# A nanobody at the helix and strand of a bacterial toxin domain

The starting design is a nanobody of 123 residues that sits against a helix and a neighboring strand of its target, the bacterial toxin 35 domain-containing protein from Caldisalinibacter kiritimatiensis.

Target sequence: MKAKHNWNKFKKDPKWSDVAPILIKVLKDGAETWEKNNQYIRTLTYKGETVVVRFIKDAEGLVKYISTAWCK

Starting nanobody sequence: QVQLVESGGGLVQAGGSLRLSCAASGSISEILYMGWYRQAPGKERELVAAIFINGDIDYADSVKGRFTISRDNAKNTVYLQMNSLKPEDTAVYYCNFLILYRRGPSGIFGLYWGKGTPVTVSS

This is the structural model for those sequences.
């Protein structure tokens, strides 16, 4: 990813283990917007930064695959 | 390609205990998060307890002090020990895993749900 998704705004040298709690919080509390087909985003302001998670839903409407996540 | 199977649900009297288990099988890579959720009829699915790969644990306020989440990483299994059960705990309990499949600038994540295990707490 070219922008590195800006996770270092939250912690120096972040690992996916540092990102996971943020992803879960965005999936729980974020505002959802449809993009196309079965693809959606959820957006949440977290610690002063805008975090975006892009995902697809399964046939039952549950979040299935997270294709991209980033901090603006 | 990942199946989560819950077990341990059933009928129990108020004040009783149950232990739920959820095991993952299939194409298991790095599990970042294991959570327990529940859904009562006509209600939204709600978080009960979760454990992150770094060991951090979250509980819903309604279960703190009564429920304990734990895990066995070697078995890709999460547990929920439910003590002092109340009729309000009656629900279908679901497990939920966040799994990382690709390391790099743009990680790919699967979010998987089990089929659910019913818990009924009678007064």
């Amino acid at each position: 990813m070219k922008a590195k998704h800006n996770w270092n705004k939250f912690k120096k040298d972040p690992k996916w283990s540092d990102v996971a709690p943020i992803l879960i919080k965005v999936l729980k509390d974020g505002a959802e917007t449809w993009e196309k087909n079965n693809q959606y985003i959820r957006t949440l302001t977290y610690k002063g930064e805008t975090v975006v998670v892009r995902f697809i839903k399964d046939a039952e409407g549950l979040v299935k695959y997270i294709s991209t996540a980033w901090c603006k | 390609q990942v199946q989560l199977v819950e077990s341990g649900g059933g009928l129990v009297q108020a004040g009783g205990s149950l232990r739920l288990s959820c095991a993952a099988s299939g194409s298991i890579s790095e599990i970042l998060y294991m959570g327990w959720y529940r859904q009562a009829p006509g209600k939204e699915r709600e978080l009960v307890a979760a454990i992150f790969i770094n060991g951090d644990i979250d509980y819903a306020d309604s279960v703190k002090g009564r429920f304990t989440i734990s895990r066995d990483n070697a078995k890709n299994t999460v547990y929920l020990q439910m003590n002092s059960l109340k009729p309000e705990d009656t629900a279908v309990y679901y497990c939920n895993f966040l799994i990382l499949y690709r390391r790099g600038p743009s990680g790919i994540f699967g979010l998987y749900w089990g089929k659910g295990t019913p818990v009924t707490v009678s007064s």

Numbering runs sequentially along each chain and follows no antibody scheme. The binder's L32 and Y33 in CDR1, with F52 and I53 in CDR2, cover the target helix at S17, A20, P21 and I24. In CDR3, L100 and F109 meet the target's W16, while the backbones of F109 and L111 hydrogen-bond to the target strand at I66 and K64. Framework residue W113 rests on the target's L62.

Every structure and outcome here is a prediction model's presumably reasonable estimate, and none has been measured.

## CDR3 around the target's H5 and W16

Trial 1 substitutes P to I at position 105 and ranks about the same as the starting design, which remains the template, the best design so far. Proline has no steady partner, whereas isoleucine lies against the target's K2 and H5, with a backbone hydrogen bond to H5. These added contacts bring no clear advantage.

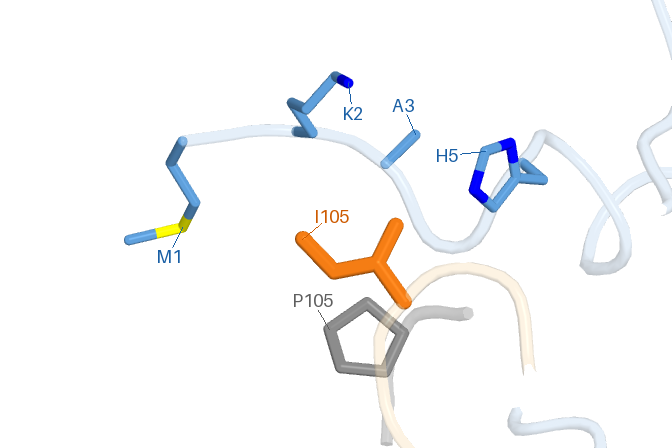
P to I at position 105 beside the target's K2 and H5, with the old side chain gray, the new one orange and target residues blue. Here and below, any dashes link polar atoms that lie close in one sampled model; the text counts only contacts that most of the models share.

In trial 2, L to F at position 100 weakens predicted binding and is dropped. Both side chains lean on the target's W16, so the contacts leave the loss unexplained.

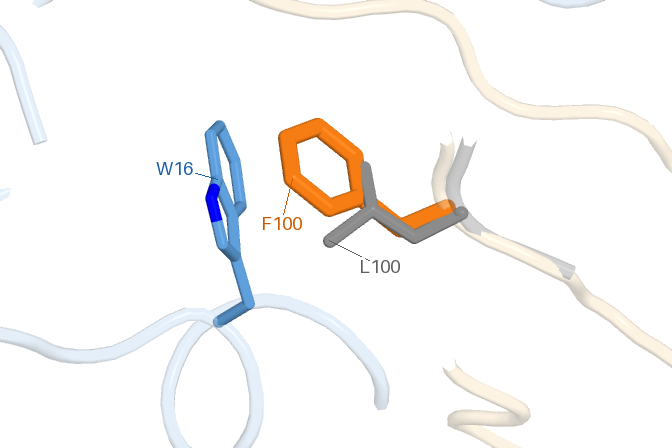
L to F at position 100, next to the target's W16.

Trial 3, L to K at position 98, is strongly disfavored by the calculation. Leucine only grazes the target's A20, L23, I24 and I66, yet with lysine the model cannot place the binder reliably. A charge is probably costly in such nonpolar surroundings, and leucine stays.

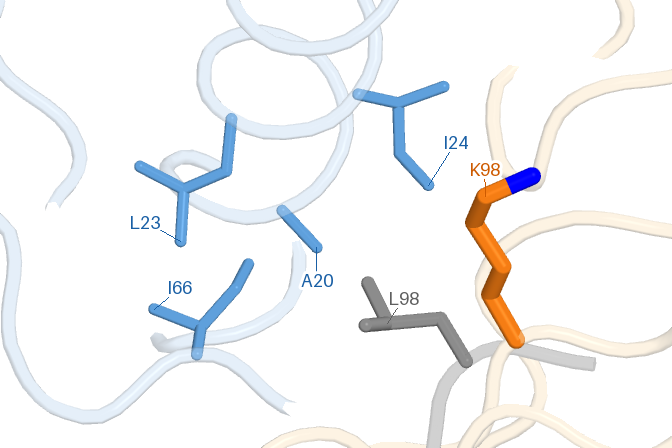
L to K at position 98, with the target's A20, L23, I24 and I66.

Trial 4 changes G to F at position 107 and leaves predicted binding essentially unchanged. The new ring settles against the target's W16, which glycine only brushes, but the fuller contact earns it no place in the template.

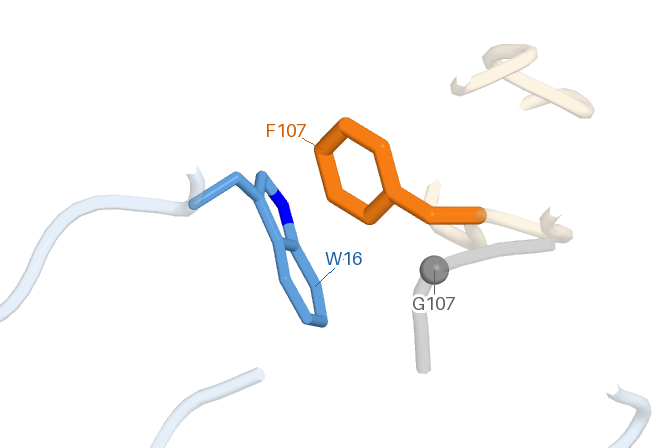
G to F at position 107, near the target's W16.

## The helix face and the adjoining strand

Trial 5, F to L at position 109, ranks better and becomes the template. Leucine retains contact with the target's W16 and I66, including the backbone hydrogen bond to I66, but no longer reaches L23. Elsewhere, the binder's Y112 comes to rest on the target's K64. The smaller, branched side chain may fit more easily between helix and strand.

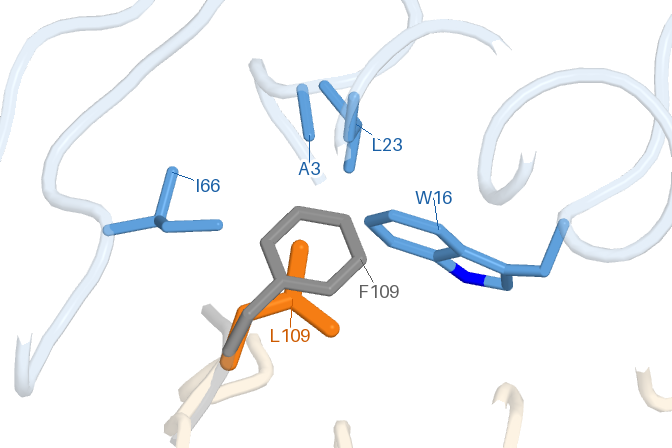
F to L at position 109, among the target's W16, L23 and I66.

Trial 6 combines L to R at position 32 with F to Y at position 52, and by the model it is far less likely to bind. In the template, L32 touches the target's W16 and A20, and F52 covers its P21 and I24. The variant has no dependable pose and is discarded. Both substitutions bring polar groups to a nonpolar face, and this trial alone cannot separate their effects.

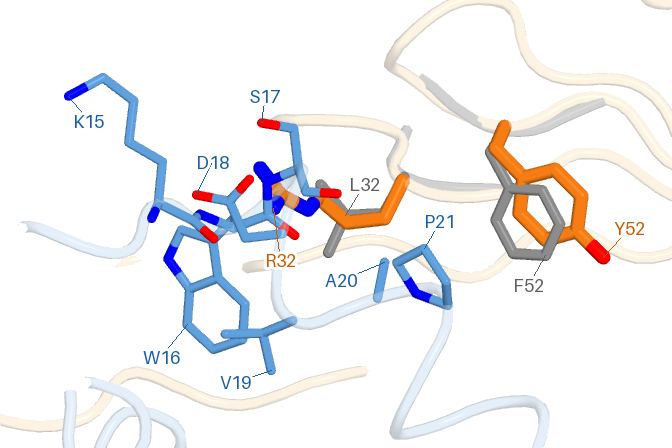
L to R at position 32 and F to Y at position 52, overlaid on the template's pose by the target's W16, A20 and P21.

In trial 7, L to F at position 111 is predicted to stabilize the complex and is carried forward. Leucine lies on the target's V63, while phenylalanine also reaches I24, L27 and I66 and adds to the backbone hydrogen bonding with K64. Bridging helix and strand seems to outweigh the lost contacts of the binder's L98 and Y112 with the target's I24 and K64, respectively.

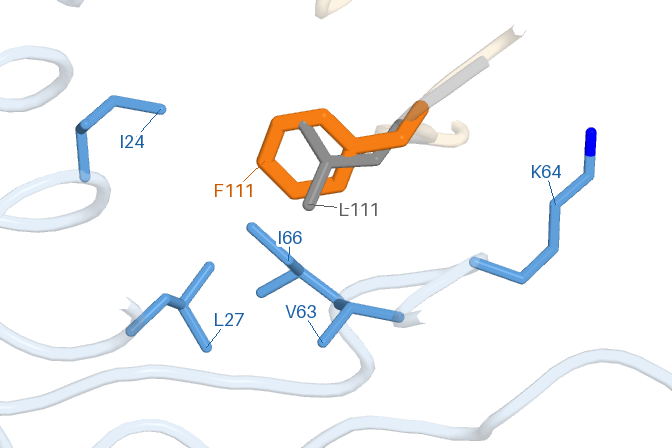
L to F at position 111, with the target's I24, L27, V63, K64 and I66.

Trial 8 substitutes L to Y at position 109 and ranks far worse, so leucine remains. Leucine sits against the target's W16 and I66, but tyrosine leaves the binder's placement uncertain. Since phenylalanine is tolerated in the starting design, the hydroxyl is a plausible cause, adding length and a need for a hydrogen-bond partner.

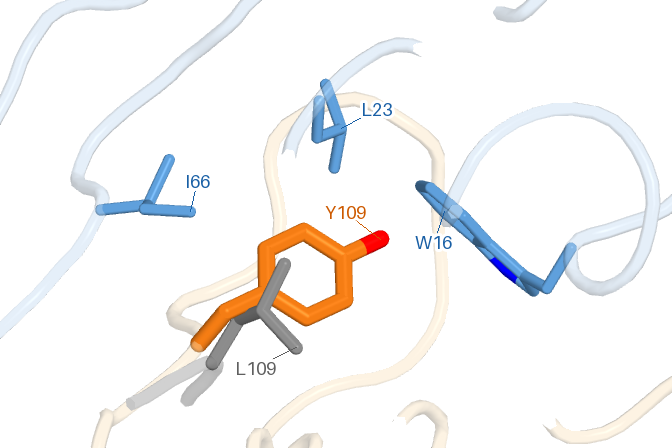
L to Y at position 109, beside the target's W16, L23 and I66.

## CDR3 from the target's N-terminus to its strand

Trial 9 pairs S to W at position 106 with G to A at position 110. Predicted binding is stronger, and both enter the template. Serine has no lasting contact, whereas tryptophan spreads over the target's K2 and H5. Glycine skims the target's K64 and Y65, whereas alanine sets a methyl group against Y65. The binder's F111 also gains packing against the target's K64. Either substitution, or both, could account for the improvement.

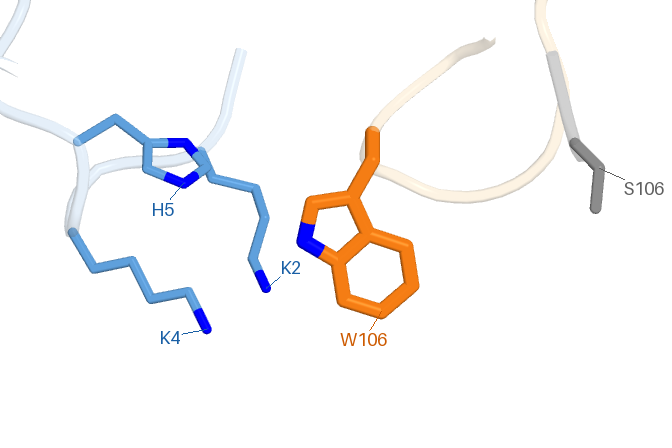
S to W at position 106 near the target's K2, K4 and H5, with the earlier binder overlaid on the new pose.

Trial 10 makes A to F at position 110 and Y to F at position 112, a pair that the calculation disfavors and that is set aside. The larger residue at 110 still meets only the target's Y65, and position 112 loses its faint contact with K64. The binder's R45 gains the target's L62, but F111 gives up a backbone hydrogen bond to K64. Strand pairing may be disturbed, though neither substitution can be singled out.

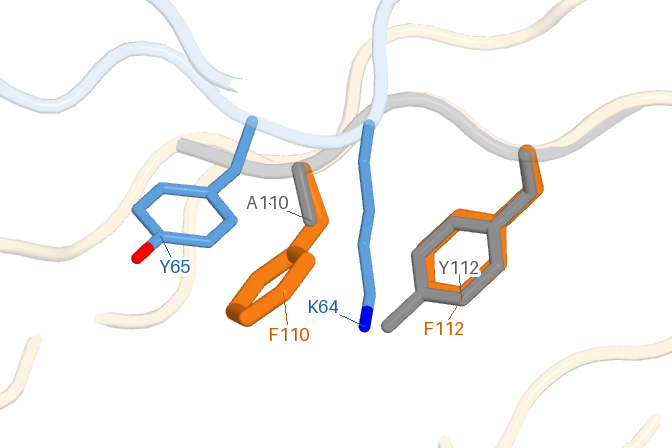
A to F at position 110 and Y to F at position 112, along the target's K64 and Y65.

Trial 11 joins L to Y at position 109 with Y to F at position 112, and predicted binding is far weaker. Tyrosine preserves leucine's contacts and adds the target's L23, position 112 still only brushes K64, and the binder's W106 loses the target's K2. These modest changes hardly explain so large a loss, but trial 8 points to the tyrosine at 109. Neither substitution is kept.

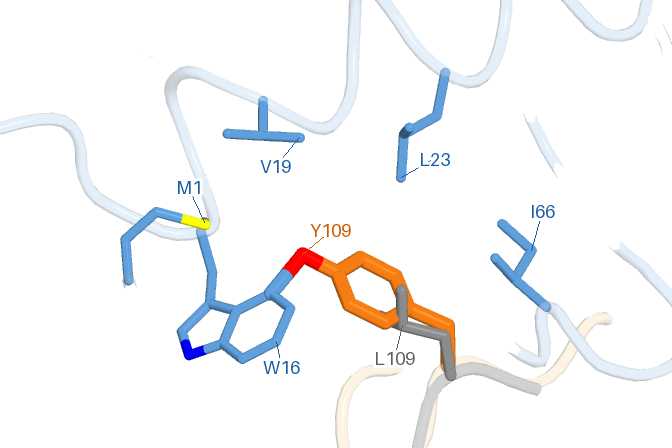
L to Y at position 109, with the target's W16, V19, L23 and I66.

## CDR1 and CDR2 on the helix

Trial 12, Y to A at position 33, is predicted to destabilize the complex, and tyrosine is retained. Its ring covers the target's I24, while alanine finds no steady partner, and the binder's F111 loses a backbone hydrogen bond to the target's K64. New contacts from the binder's R45, L47 and W113 apparently fail to compensate.

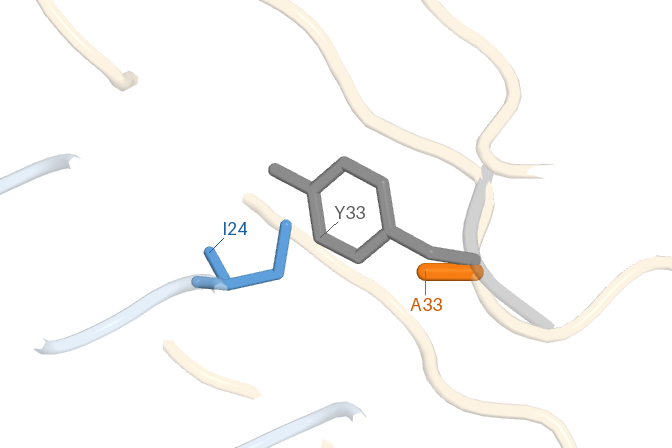
Y to A at position 33, facing the target's I24.

Trial 13, F to Y at position 52, ranks level with the template and is not adopted. Tyrosine holds the target's P21 and I24 while letting go of A20. This tolerance suggests that arginine at 32 drives the loss in trial 6, although the template has since changed.

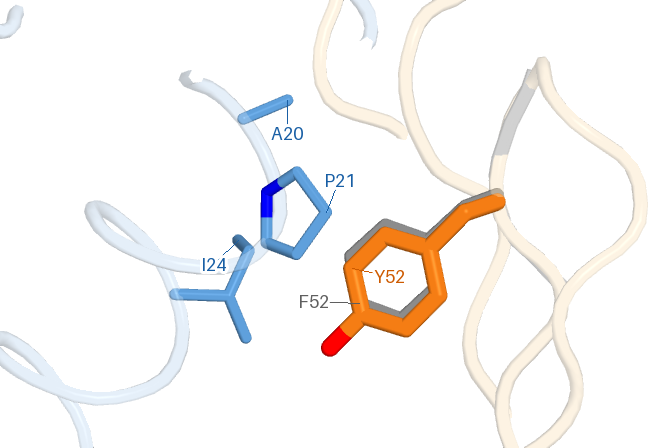
F to Y at position 52, over the target's A20, P21 and I24.

## The patch around the target's L27 and V63

Trial 14 reverts F to L at position 111 and ranks worse, so phenylalanine stays. Leucine keeps the target's V63 and K64 but loses I24, L27, I66 and part of the hydrogen bonding to K64. As in trial 7, reaching the helix appears to matter.

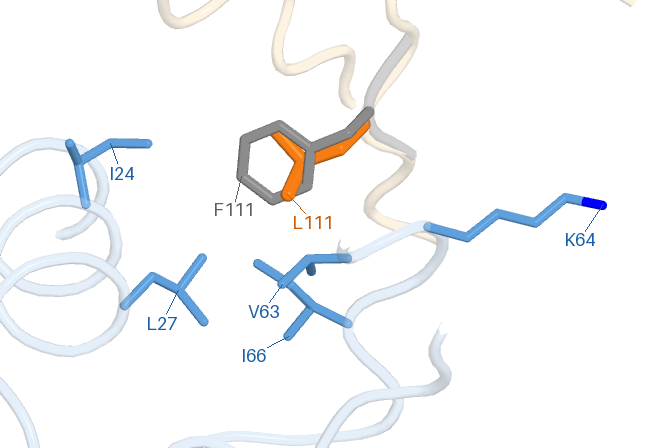
F to L at position 111, among the target's I24, L27, V63, K64 and I66.

In trial 15, F to E at position 111 makes binding far less likely, by the model, and is rejected. The binder shifts, and glutamate forms a salt bridge with the target's K28 in place of the ring's packing and the backbone bonds to K64. CDR1 gains contacts, but the binder's I53, W106 and L109 part from the target's S17, K2 and W16. An ion pair seems a poor exchange for buried nonpolar surface.

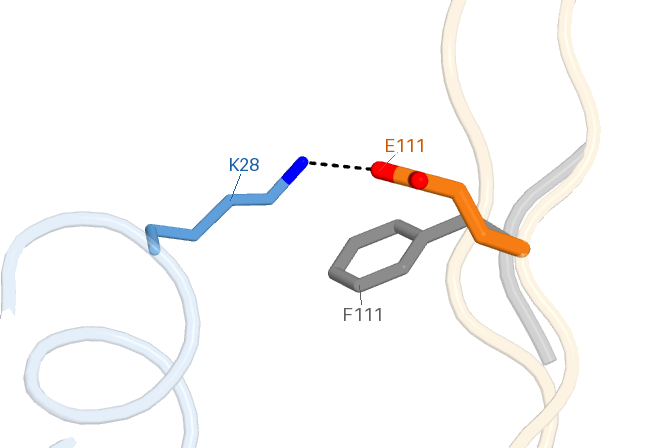
F to E at position 111 with the target's K28, the earlier binder overlaid on the new pose.

Trial 16, F to S at position 111, ranks far worse and leaves the template unchanged. Serine stays on the target's V63 and K64 and even hydrogen-bonds to the V63 backbone, but it does not reach I24, L27 or I66. Neither that bond nor new contacts elsewhere appear to replace the missing hydrophobic bulk.

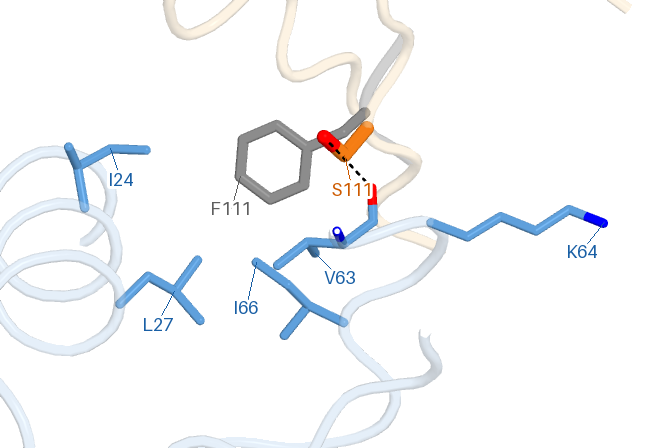
F to S at position 111, with the target's I24, L27, V63, K64 and I66.

## The interface as a whole

The best design is the template from trial 9, which ranks far better than the start and has a confidently predicted interface. It carries S to W at position 106, F to L at position 109, G to A at position 110 and L to F at position 111.

Final nanobody sequence: QVQLVESGGGLVQAGGSLRLSCAASGSISEILYMGWYRQAPGKERELVAAIFINGDIDYADSVKGRFTISRDNAKNTVYLQMNSLKPEDTAVYYCNFLILYRRGPWGILAFYWGKGTPVTVSS

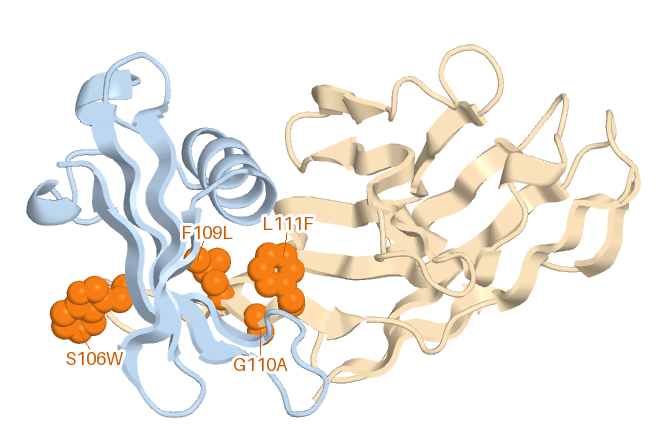
The final complex, with the target pale blue, the binder pale orange and side chains that differ from the start as orange spheres.

The predictions favor a binder whose CDR3 backbone pairs with the target's K64 and I66 while nonpolar side chains fill the space between strand and helix. Of the residues tried, leucine suits binder position 109 best and phenylalanine suits 111. Tryptophan at 106 and alanine at 110 are favored as a pair. Along the helix, the calculation prefers tyrosine to alanine at 33, keeps leucine at 98 and 100, and accepts phenylalanine or tyrosine at 52.

The predictions argue against lysine at 98, tyrosine at 109, a small polar or acidic residue at 111, and probably arginine at 32. They also disfavor phenylalanines placed together at 110 and 112. Extra contact alone, as at 105 and 107, brings no predicted gain: what the model appears to reward is a side chain whose size and polarity match its site.